# A nanobody against a bacterial glyoxalase-like domain protein

A binder faces a mixed chemical problem at this site on a bacterial glyoxalase-like domain protein. Nonpolar side chains, which shed water readily, lie among lysines, arginines and acidic residues, which are costly to cover unless given a polar partner.

Target sequence: MIRLDHIGFVTKDIESLAGVFKALGISDITEPIENPSQKVAASFANVGDKEDVYVEILEPTRDDSPISKFLEKQGGGLHHLCFEVDNIEKTSEDLVAKGFKMIVPPEDCGAYDKNLKRDCSGITKIAFFIAADRFLVELIEKGR

Starting nanobody: EVQLVESGGGLVQAGGSLRLSCVASGITIADSTLAWYRQPPGNERDWVATINSDKTYLADSVKGRFTVSRDNAKNTLYLQMNSLEPEDTATYYCWDFDEDIWGQGTLVTVSS

Structure prediction before any mutation:
């Protein structure tokens, strides 16, 4: 099974962008939480209601953040789509076989669980790939 | 003009070591996402390693043997290859994700 989990949106100021979602009537927005290892801070705005589809609002916390160049070149904006998958290792192998370029192999990502306050014993994993037209794809396998 | 230039390839016996360099010009690698790929003879390019911020990632086939790093003062990406095996024979390329630029490659030949 595959579903859209979140859309990554890069900004200079999380609070300003969160304010836009609040003005649209979206109140389920997490507090900004830093991920020191990725040098970003993130808030998640639930735009999918009961389906729990989010906009991940990302701000760099350092000049050498992985998203800083995107911010400099594009001024901010839509950065990636993240799809939830049942088996991230298998899906990653399939994407590589179909010509996707791997950037980040499946790795543990506790920051997602922390930001969304998920009560799970399993470890959430993510991976990043780029496809044609620089379409940046994230995969997530949620810990249970 | 943005350029990536690999060097350090050569012939080495199995069990040996090599250090590959990728010197960048026209960009600053300190805040870049950079990767090493390799193309074995007659095959497609395979992902080897990524450095993204202070985090490094390695393909399973090279974990424990290879290390990726960068020297921001020299604007250079490195791949340290230890315990080389004949299966590591390939042309090694560096790649900058942000600029989508490849180097010309450097050939590594590991003899048994």
């Amino acid at each position: 099974m595959i579903r859209l989990d979140h859309i990554g949106f890069v900004t200079k100021d999380i609070e300003s962008l969160a304010g836009v979602f609040k003005a649209l009537g979206i109140s389920d927005i997490t507090e900004p939480i830093e991920n020191p290892s990725q040098k970003v801070a993130a808030s998640f705005a639930n735009v999918g209601d009961k389906e729990d589809v989010y906009v991940e609002i990302l701000e760099p916390t350092r000049d050498d953040s992985p998203i800083s160049k995107f911010l400099e070149k594009q001024g901010g904006g839509l950065h990636h789509l993240c799809f939830e998958v049942d088996n991230i290792e298998k899906t990653s192998e399939d994407l590589v076989a179909k010509g996707f370029k791997m950037i980040v192999p499946p790795e543990d990502c506790g920051a997602y669980d922390k930001n969304l306050k998920r009560d799970c014993s399993g470890i959430t994993k993510i991976a990043f790939f780029i496809a044609a037209d620089r379409f940046l794809v994230e995969l997530i396998e949620k810990g249970r | 003009e943005v350029q990536l230039v690999e060097s350090g390839g050569g012939l080495v016996q199995a069990g040996g070591s090599l250090r590959l360099s990728c010197v960048a010009s026209g960009i600053t690698i300190a805040d870049s996402t950079l990767a090493w790929y390799r193309q074995p003879p007659g095959n497609e390019r395979d992902w080897v390693a990524t450095i993204n911020s202070d985090k490094t990632y390695l393909a399973d086939s090279v974990k424990g043997r290879f290390t990726v790093s960068r020297d921001n003062a020299k604007n250079t990406l490195y791949l340290q290859m230890n315990s080389l095996e004949p299966e590591d024979t390939a042309t090694y390329y560096c790649w900058d994700f942000d600029e989508d630029i490849w180097g010309q490659g450097t050939l590594v030949t590991v003899s048994s």

Residues are numbered sequentially along each chain, not by an antibody scheme. All structures and binding effects here came from computation, and none was measured. Each variant was compared with the baseline, the best design up to that point.

## 1. T28S and D100L

The binder's Thr28 in CDR1 grazed target Lys69, while Asp100 in CDR3 formed salt bridges with target Lys101 and Arg134. Replacing them was predicted to diminish binding. Ser28 gained a backbone hydrogen bond to Lys69, but Leu100 only rested against Arg134. Lost charge pairing was a plausible cost, although the mutations were not separated.

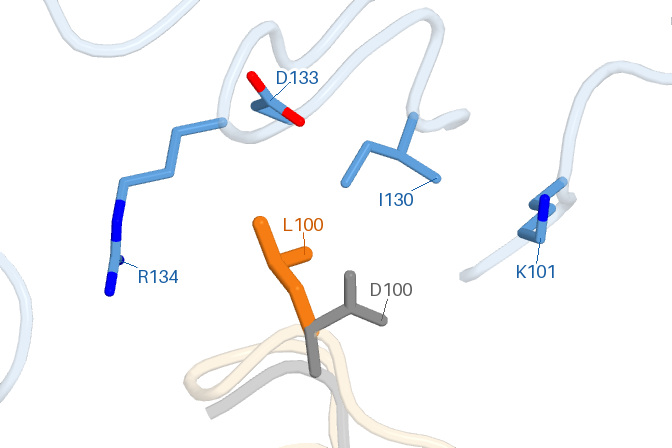
D100L near target Lys101 and Arg134, with the old side chain gray, the new one orange and target residues blue. Dashes in these pictures mark polar contacts in a single prediction; the discussion ignores those that don't recur across predictions.

## 2. Y57D

Tyr57 in CDR2 lay against target Val104, Pro105 and Glu107 and hydrogen-bonded to the glutamate. With aspartate there, predicted binding was far weaker, and no reliable pose emerged. The mutation probably failed by removing a broad ring from a nonpolar patch and bringing negative charge near Glu107.

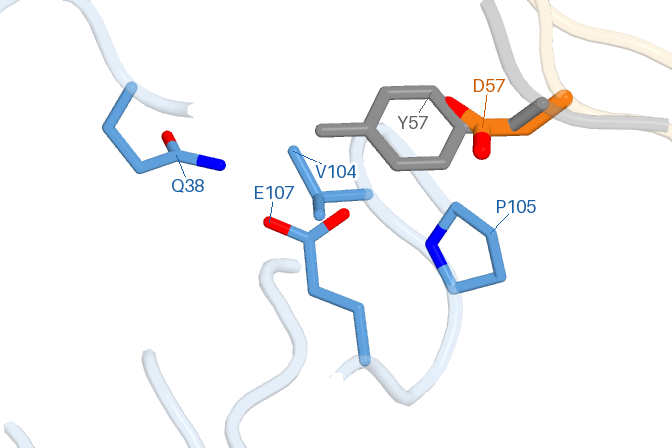
Y57D with target Val104, Pro105 and Glu107.

## 3. Y57I and D100K

This variant replaced the same tyrosine along with Asp100, the partner of target Lys101 and Arg134. It underperformed badly in silico and could not be placed with confidence. Isoleucine lacks tyrosine's flat face and hydroxyl, and lysine would face like charges, so either could have been responsible.

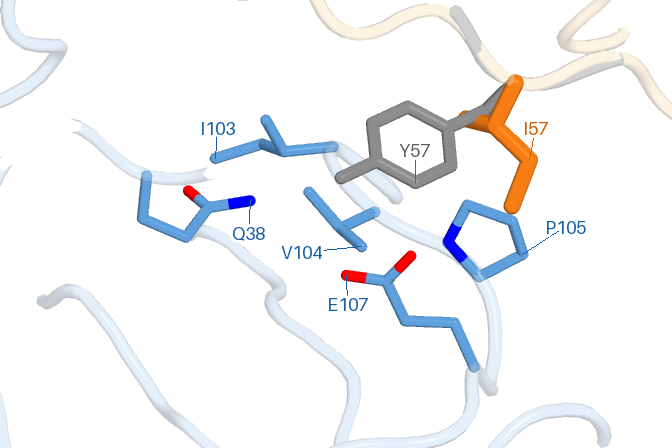
Y57I laid onto the earlier pose, beside target Val104, Pro105 and Glu107.

## 4. S32W and F97A

Ser32 in CDR1 hydrogen-bonded to target Lys69. Phe97 in CDR3 packed against target Ile103, Ile130 and Leu136, with a backbone hydrogen bond to Arg134. Predicted binding was essentially unchanged, and the baseline stayed. Trp32 leaned on Lys69, Ala97 only brushed the isoleucines, and the binder's Asp100 lost its bridge to Arg134. Either the phenyl ring was dispensable or tryptophan compensated.

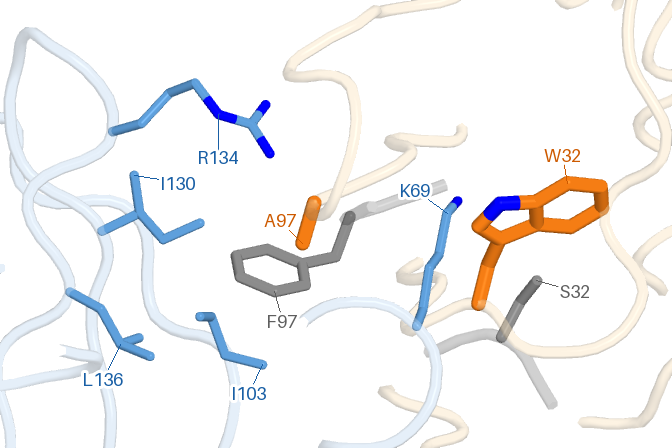
F97A and S32W with target Lys69, Ile103, Ile130 and Leu136.

## 5. T50R and S53R

In CDR2, Thr50 touched target Ile103 and hydrogen-bonded to its backbone, while Ser53 hydrogen-bonded to target Lys39 and contacted Pro66. The double arginine variant was far inferior by the score, with no dependable pose. Long cations may have crowded these close contacts or been repelled by Lys39.

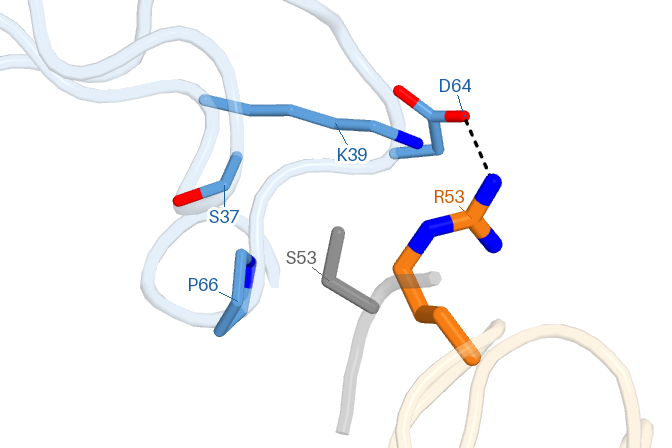
S53R with target Ser37, Lys39, Asp64 and Pro66.

## 6. D31S and F97S

Asp31 in CDR1 formed a salt bridge with target Lys69 but also sat near the like-charged Glu72. Phe97 covered target Ile103, Ile130 and Leu136. Serine at both positions was predicted to boost binding, and this became the baseline.

Ser31 rested on target Asp64 and Ser97 on Ile103. The binder's Glu99 gained a backbone hydrogen bond to target Arg134, whose bridge to Asp100 disappeared. Relieved repulsion or a better-seated CDR3 might explain the gain, but neither mutation was tested alone.

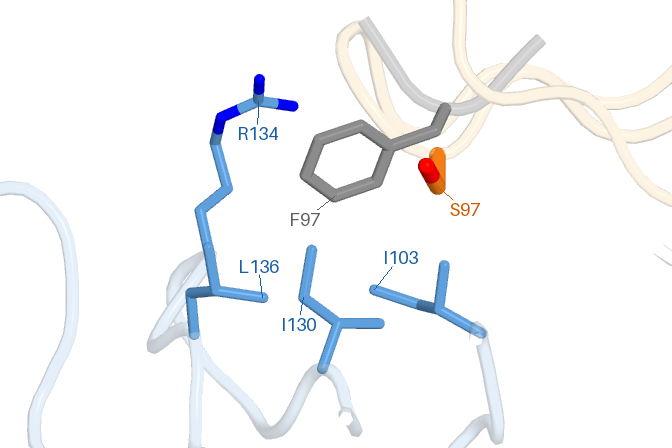
F97S with target Ile103, Ile130, Arg134 and Leu136.

## 7. W95D

Trp95 in CDR3 packed against target Lys101, Ile103 and Ile130. The aspartate variant was predicted to bind worse. Asp95 formed a salt bridge with Lys101, but the pose shifted and the binder's Thr50 lost its hold on Ile103. A new ion pair apparently could not replace the indole's nonpolar coverage.

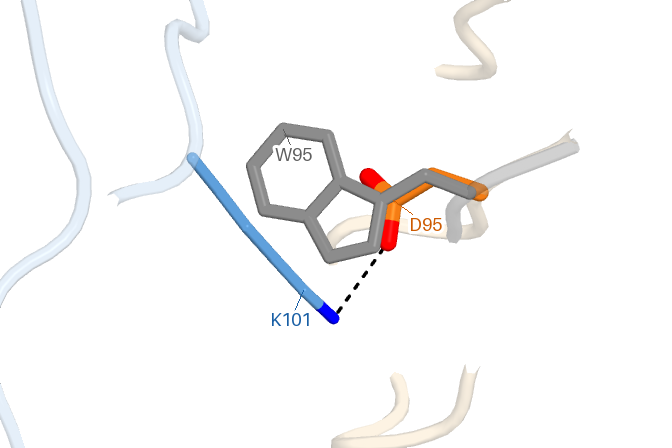
W95D beside target Lys101, with the old binder laid onto the new pose.

## 8. T28I and S53R

Thr28 now made a backbone hydrogen bond to target Lys69, and Ser53 still engaged target Lys39 and Pro66. The variant underperformed in silico. Ile28 had no stable contact, while Arg53 hydrogen-bonded to the backbone of target Asp64. The binder's Asp54 lost its salt bridge to Lys39 and Thr50 its packing on Ile103, suggesting that a disturbed CDR2 outweighed small gains in CDR3.

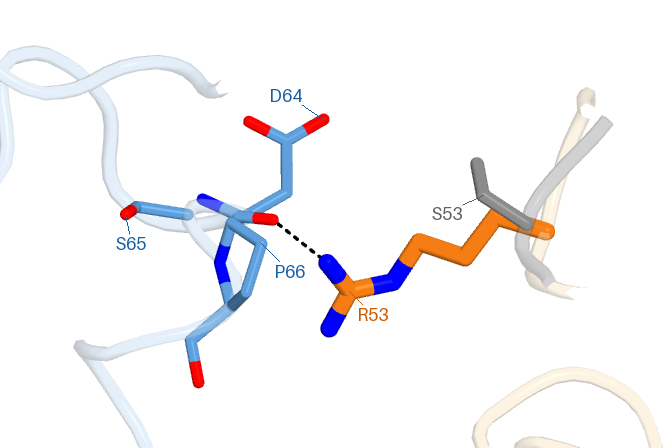
S53R near target Asp64, Ser65 and Pro66, with the old binder laid onto the new pose.

## 9. S53K and S97K

Lysines replaced Ser53, beside target Lys39 and Pro66, and Ser97, against target Ile103. Predicted binding was much weaker, and no trustworthy complex was obtained. One lysine would approach a like charge and the other a nonpolar surface, so both were suspects.

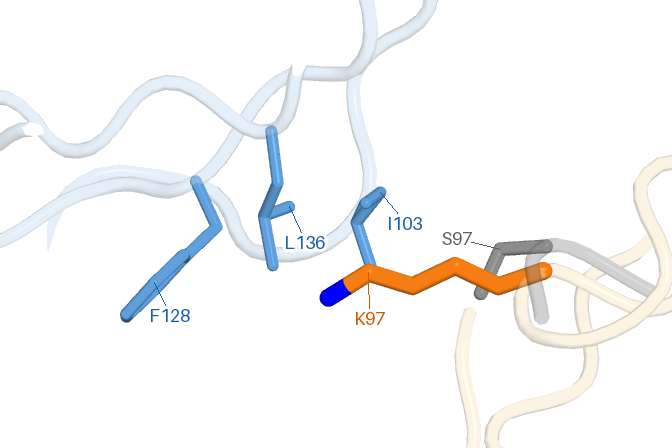
S97K laid onto the earlier pose, near target Ile103, Phe128 and Leu136.

## 10. T33K and D98E

Thr33 in CDR1 touched target Ile103, and Asp98 in CDR3 made a backbone hydrogen bond to target Arg134. These mutations were predicted to diminish binding sharply, leaving the pose uncertain. Burying lysine against Ile103 seemed the harsher change, though a longer acid at 98 could also have contributed.

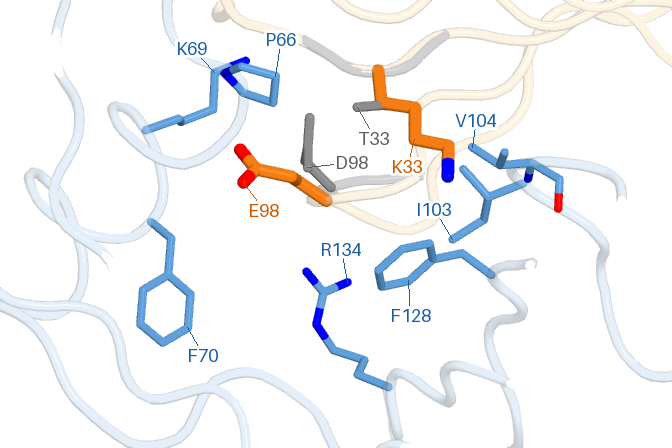
T33K and D98E laid onto the earlier pose, near target Lys69, Ile103 and Arg134.

## 11. S97Q

Ser97, resting on target Ile103, alone became glutamine. The result was far inferior by the score. Gln97 nevertheless reached Ile130 as well and made a backbone hydrogen bond to target Arg134. The contacts did not explain the loss, although removing water from an amide beside isoleucines may have been costly.

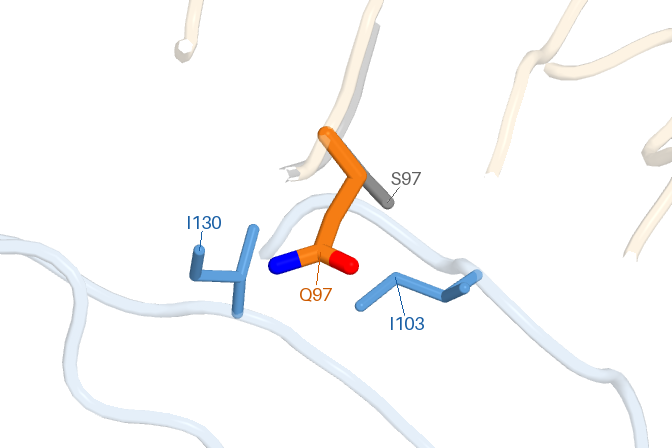
S97Q with target Ile103 and Ile130.

## 12. N52I

Asn52 in CDR2 packed against target Pro66. The isoleucine variant outperformed the baseline in silico and replaced it. Ile52 kept the same partner, so the benefit probably came from better-matched chemistry: a proline ring offers a hydrocarbon surface and no hydrogen bond donor for an amide.

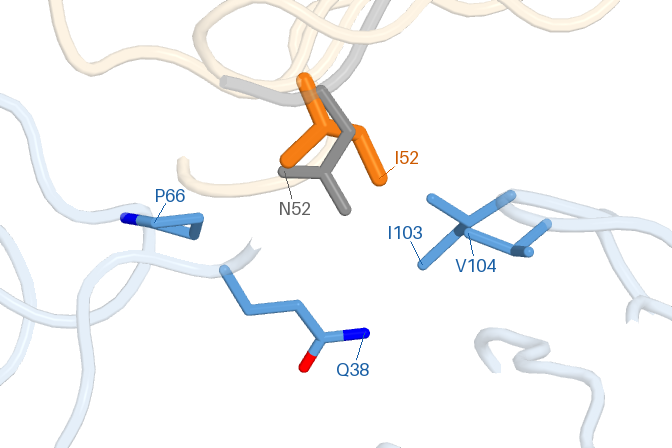
N52I with target Gln38, Pro66, Ile103 and Val104.

## 13. S53A and K55R

Ser53 hydrogen-bonded to target Lys39 and contacted Pro66, while Lys55 in CDR2 formed a salt bridge with target Glu107. The variant was predicted to bind far worse. Ala53 only skimmed Lys39 and Asp64, whereas Arg55 kept the bridge and touched target Ser37. The missing hydroxyl, the bulkier cation or their combination may have unsettled the loop.

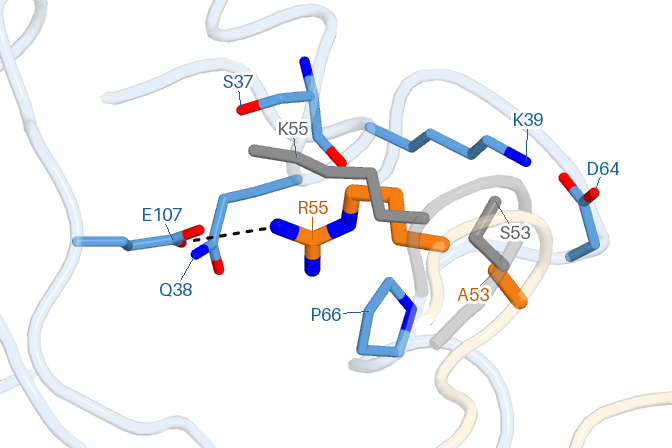
K55R and S53A with target Ser37, Lys39, Pro66 and Glu107.

## 14. I52L and S53A

Alanine again replaced Ser53, the partner of target Lys39, this time with leucine for Ile52 on target Pro66. The variant was about level by the score and was not kept. Leu52 stayed on Pro66, and Ala53 packed against target Gln38, Lys39 and Pro66. The serine hydroxyl was thus dispensable here, casting suspicion on Arg55 in the previous variant without proving it.

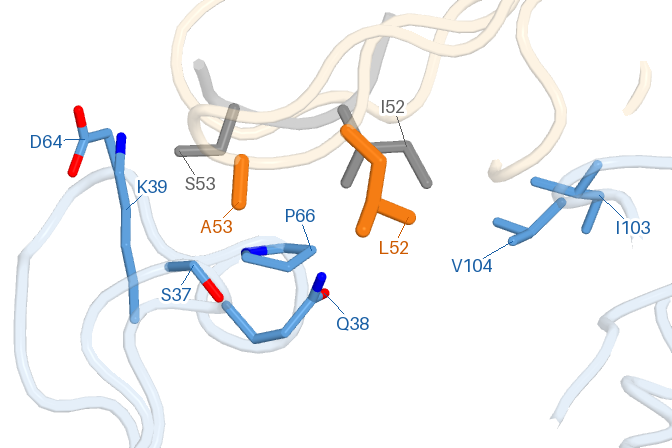
S53A and I52L with target Gln38, Lys39 and Pro66.

## 15. I52S and D96S

Ile52 covered target Pro66, and Asp96 in CDR3 formed a salt bridge with target Lys69. With both changed to serine, predicted binding was much weaker. Ser52 scarcely reached Pro66, and Ser96 had no lasting target contact. Nonpolar packing and an ion pair vanished together, so their shares remained unknown.

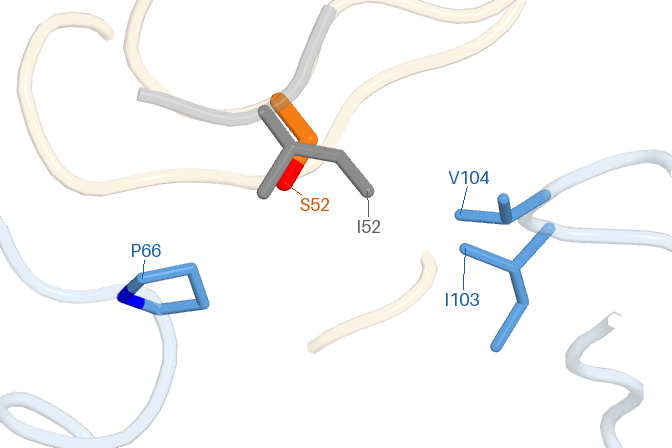
I52S with target Pro66, Ile103 and Val104.

## 16. I27W and S97R

Ile27 in CDR1 grazed target Lys69, and Ser97 touched target Ile103. The variant was inferior by the score. Trp27 remained peripheral, while Arg97 spread over target Ile103, Ile130 and Leu136 and made a backbone hydrogen bond to Arg134. The binder's Asp100 lost its bridge to target Lys101. As with glutamine, a long polar side chain may have suited this patch poorly despite touching more of it.

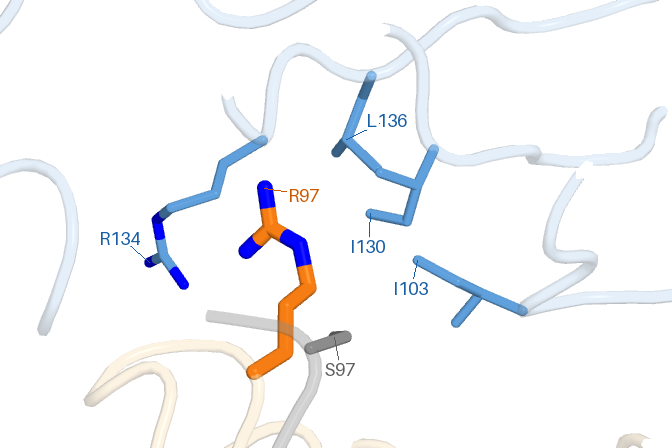
S97R with target Ile103, Ile130, Arg134 and Leu136.

## 17. D98S

Asp98 lay against target Lys69 and made a backbone hydrogen bond to target Arg134. Serine was predicted to diminish binding greatly. Ser98 hardly met either residue, and the binder also lost Ser32's hydrogen bond to Lys69 and Ser53's packing on target Pro66. The aspartate probably complemented this basic region and helped position the loops.

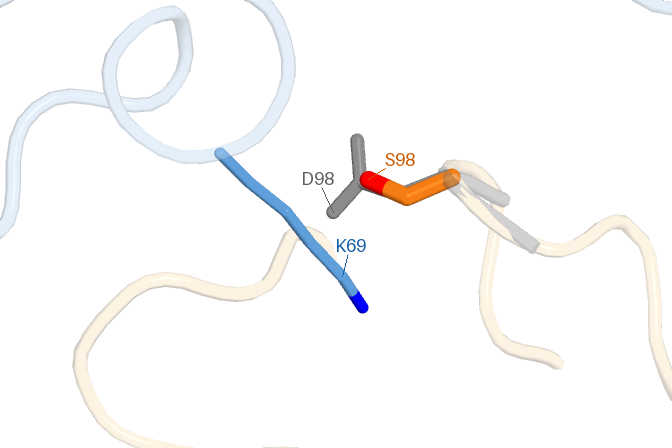
D98S beside target Lys69.

## 18. A30R and K55E

Ala30 in CDR1 just reached target Asp64, and Lys55 paired with target Glu107. Predicted binding was stronger with these mutations, and both were kept.

Arg30 formed salt bridges with target Asp63 and Asp64, despite nearby Arg62. Glu55 gave up the bridge and rested on target Ser37. The binder's Ser53 traded its hydrogen bond to Lys39 for one to the Ser37 backbone, and Tyr57 lost its hydrogen bond to Glu107. Pairing with the acidic loop was the likeliest benefit, though A30R was not isolated.

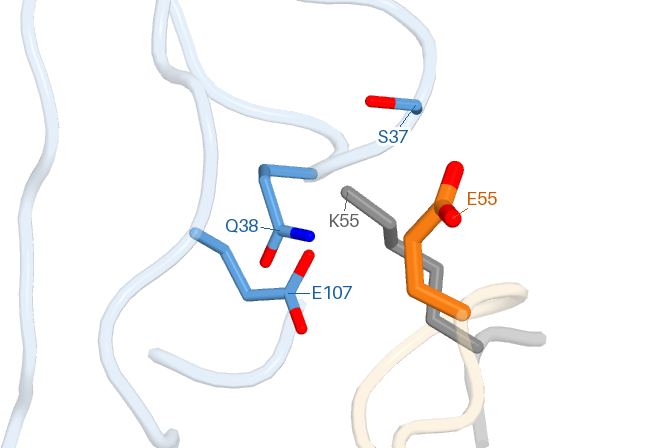
K55E with target Ser37, Gln38 and Glu107.

## The final design

The best design carried A30R, D31S, N52I, K55E and F97S. It was predicted to bind far better than the start, with a confidently modelled interface.

Final nanobody: EVQLVESGGGLVQAGGSLRLSCVASGITIRSSTLAWYRQPPGNERDWVATIISDETYLADSVKGRFTVSRDNAKNTLYLQMNSLEPEDTATYYCWDSDEDIWGQGTLVTVSS

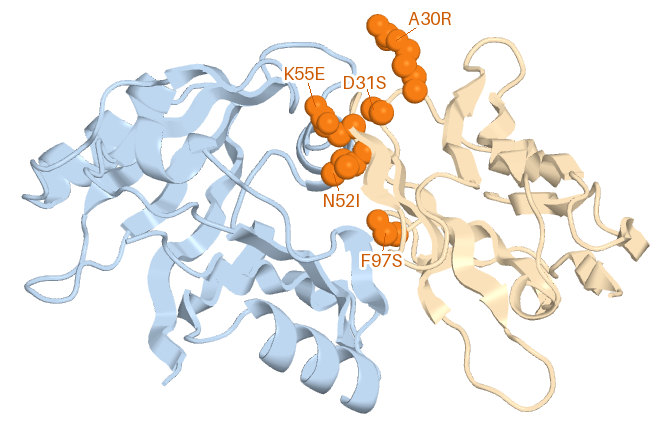
The final complex, with the target pale blue, the binder pale orange and side chains that differ from the start as orange spheres.

## What the predictions favor at this site

The predictions favored aromatic coverage of the target's strand from Lys101 to Pro105, with binder Trp95 over Lys101, Ile103 and Ile130 and Tyr57 over Val104 and Pro105. Framework Tyr37 and Trp47, never varied, met target Met102, and binder Thr50 held the Ile103 backbone. Target Pro66 was best served by a branched nonpolar residue at binder position 52.

Around this core, the favored designs kept CDR3 acidic toward target Lys69, Lys73, Lys101 and Arg134. The clearest evidence was for binder Asp98, with Asp96 and Asp100 supported only by paired mutations. Binder Asp54 matched target Lys39, and Arg30 matched Asp63 and Asp64.

Small residues sufficed at binder positions 53 and 97. The predictions argued against long cations at 53, long polar side chains at 97, and acids in place of Tyr57 or Trp95. Added contacts or a new salt bridge did not by themselves improve predicted binding.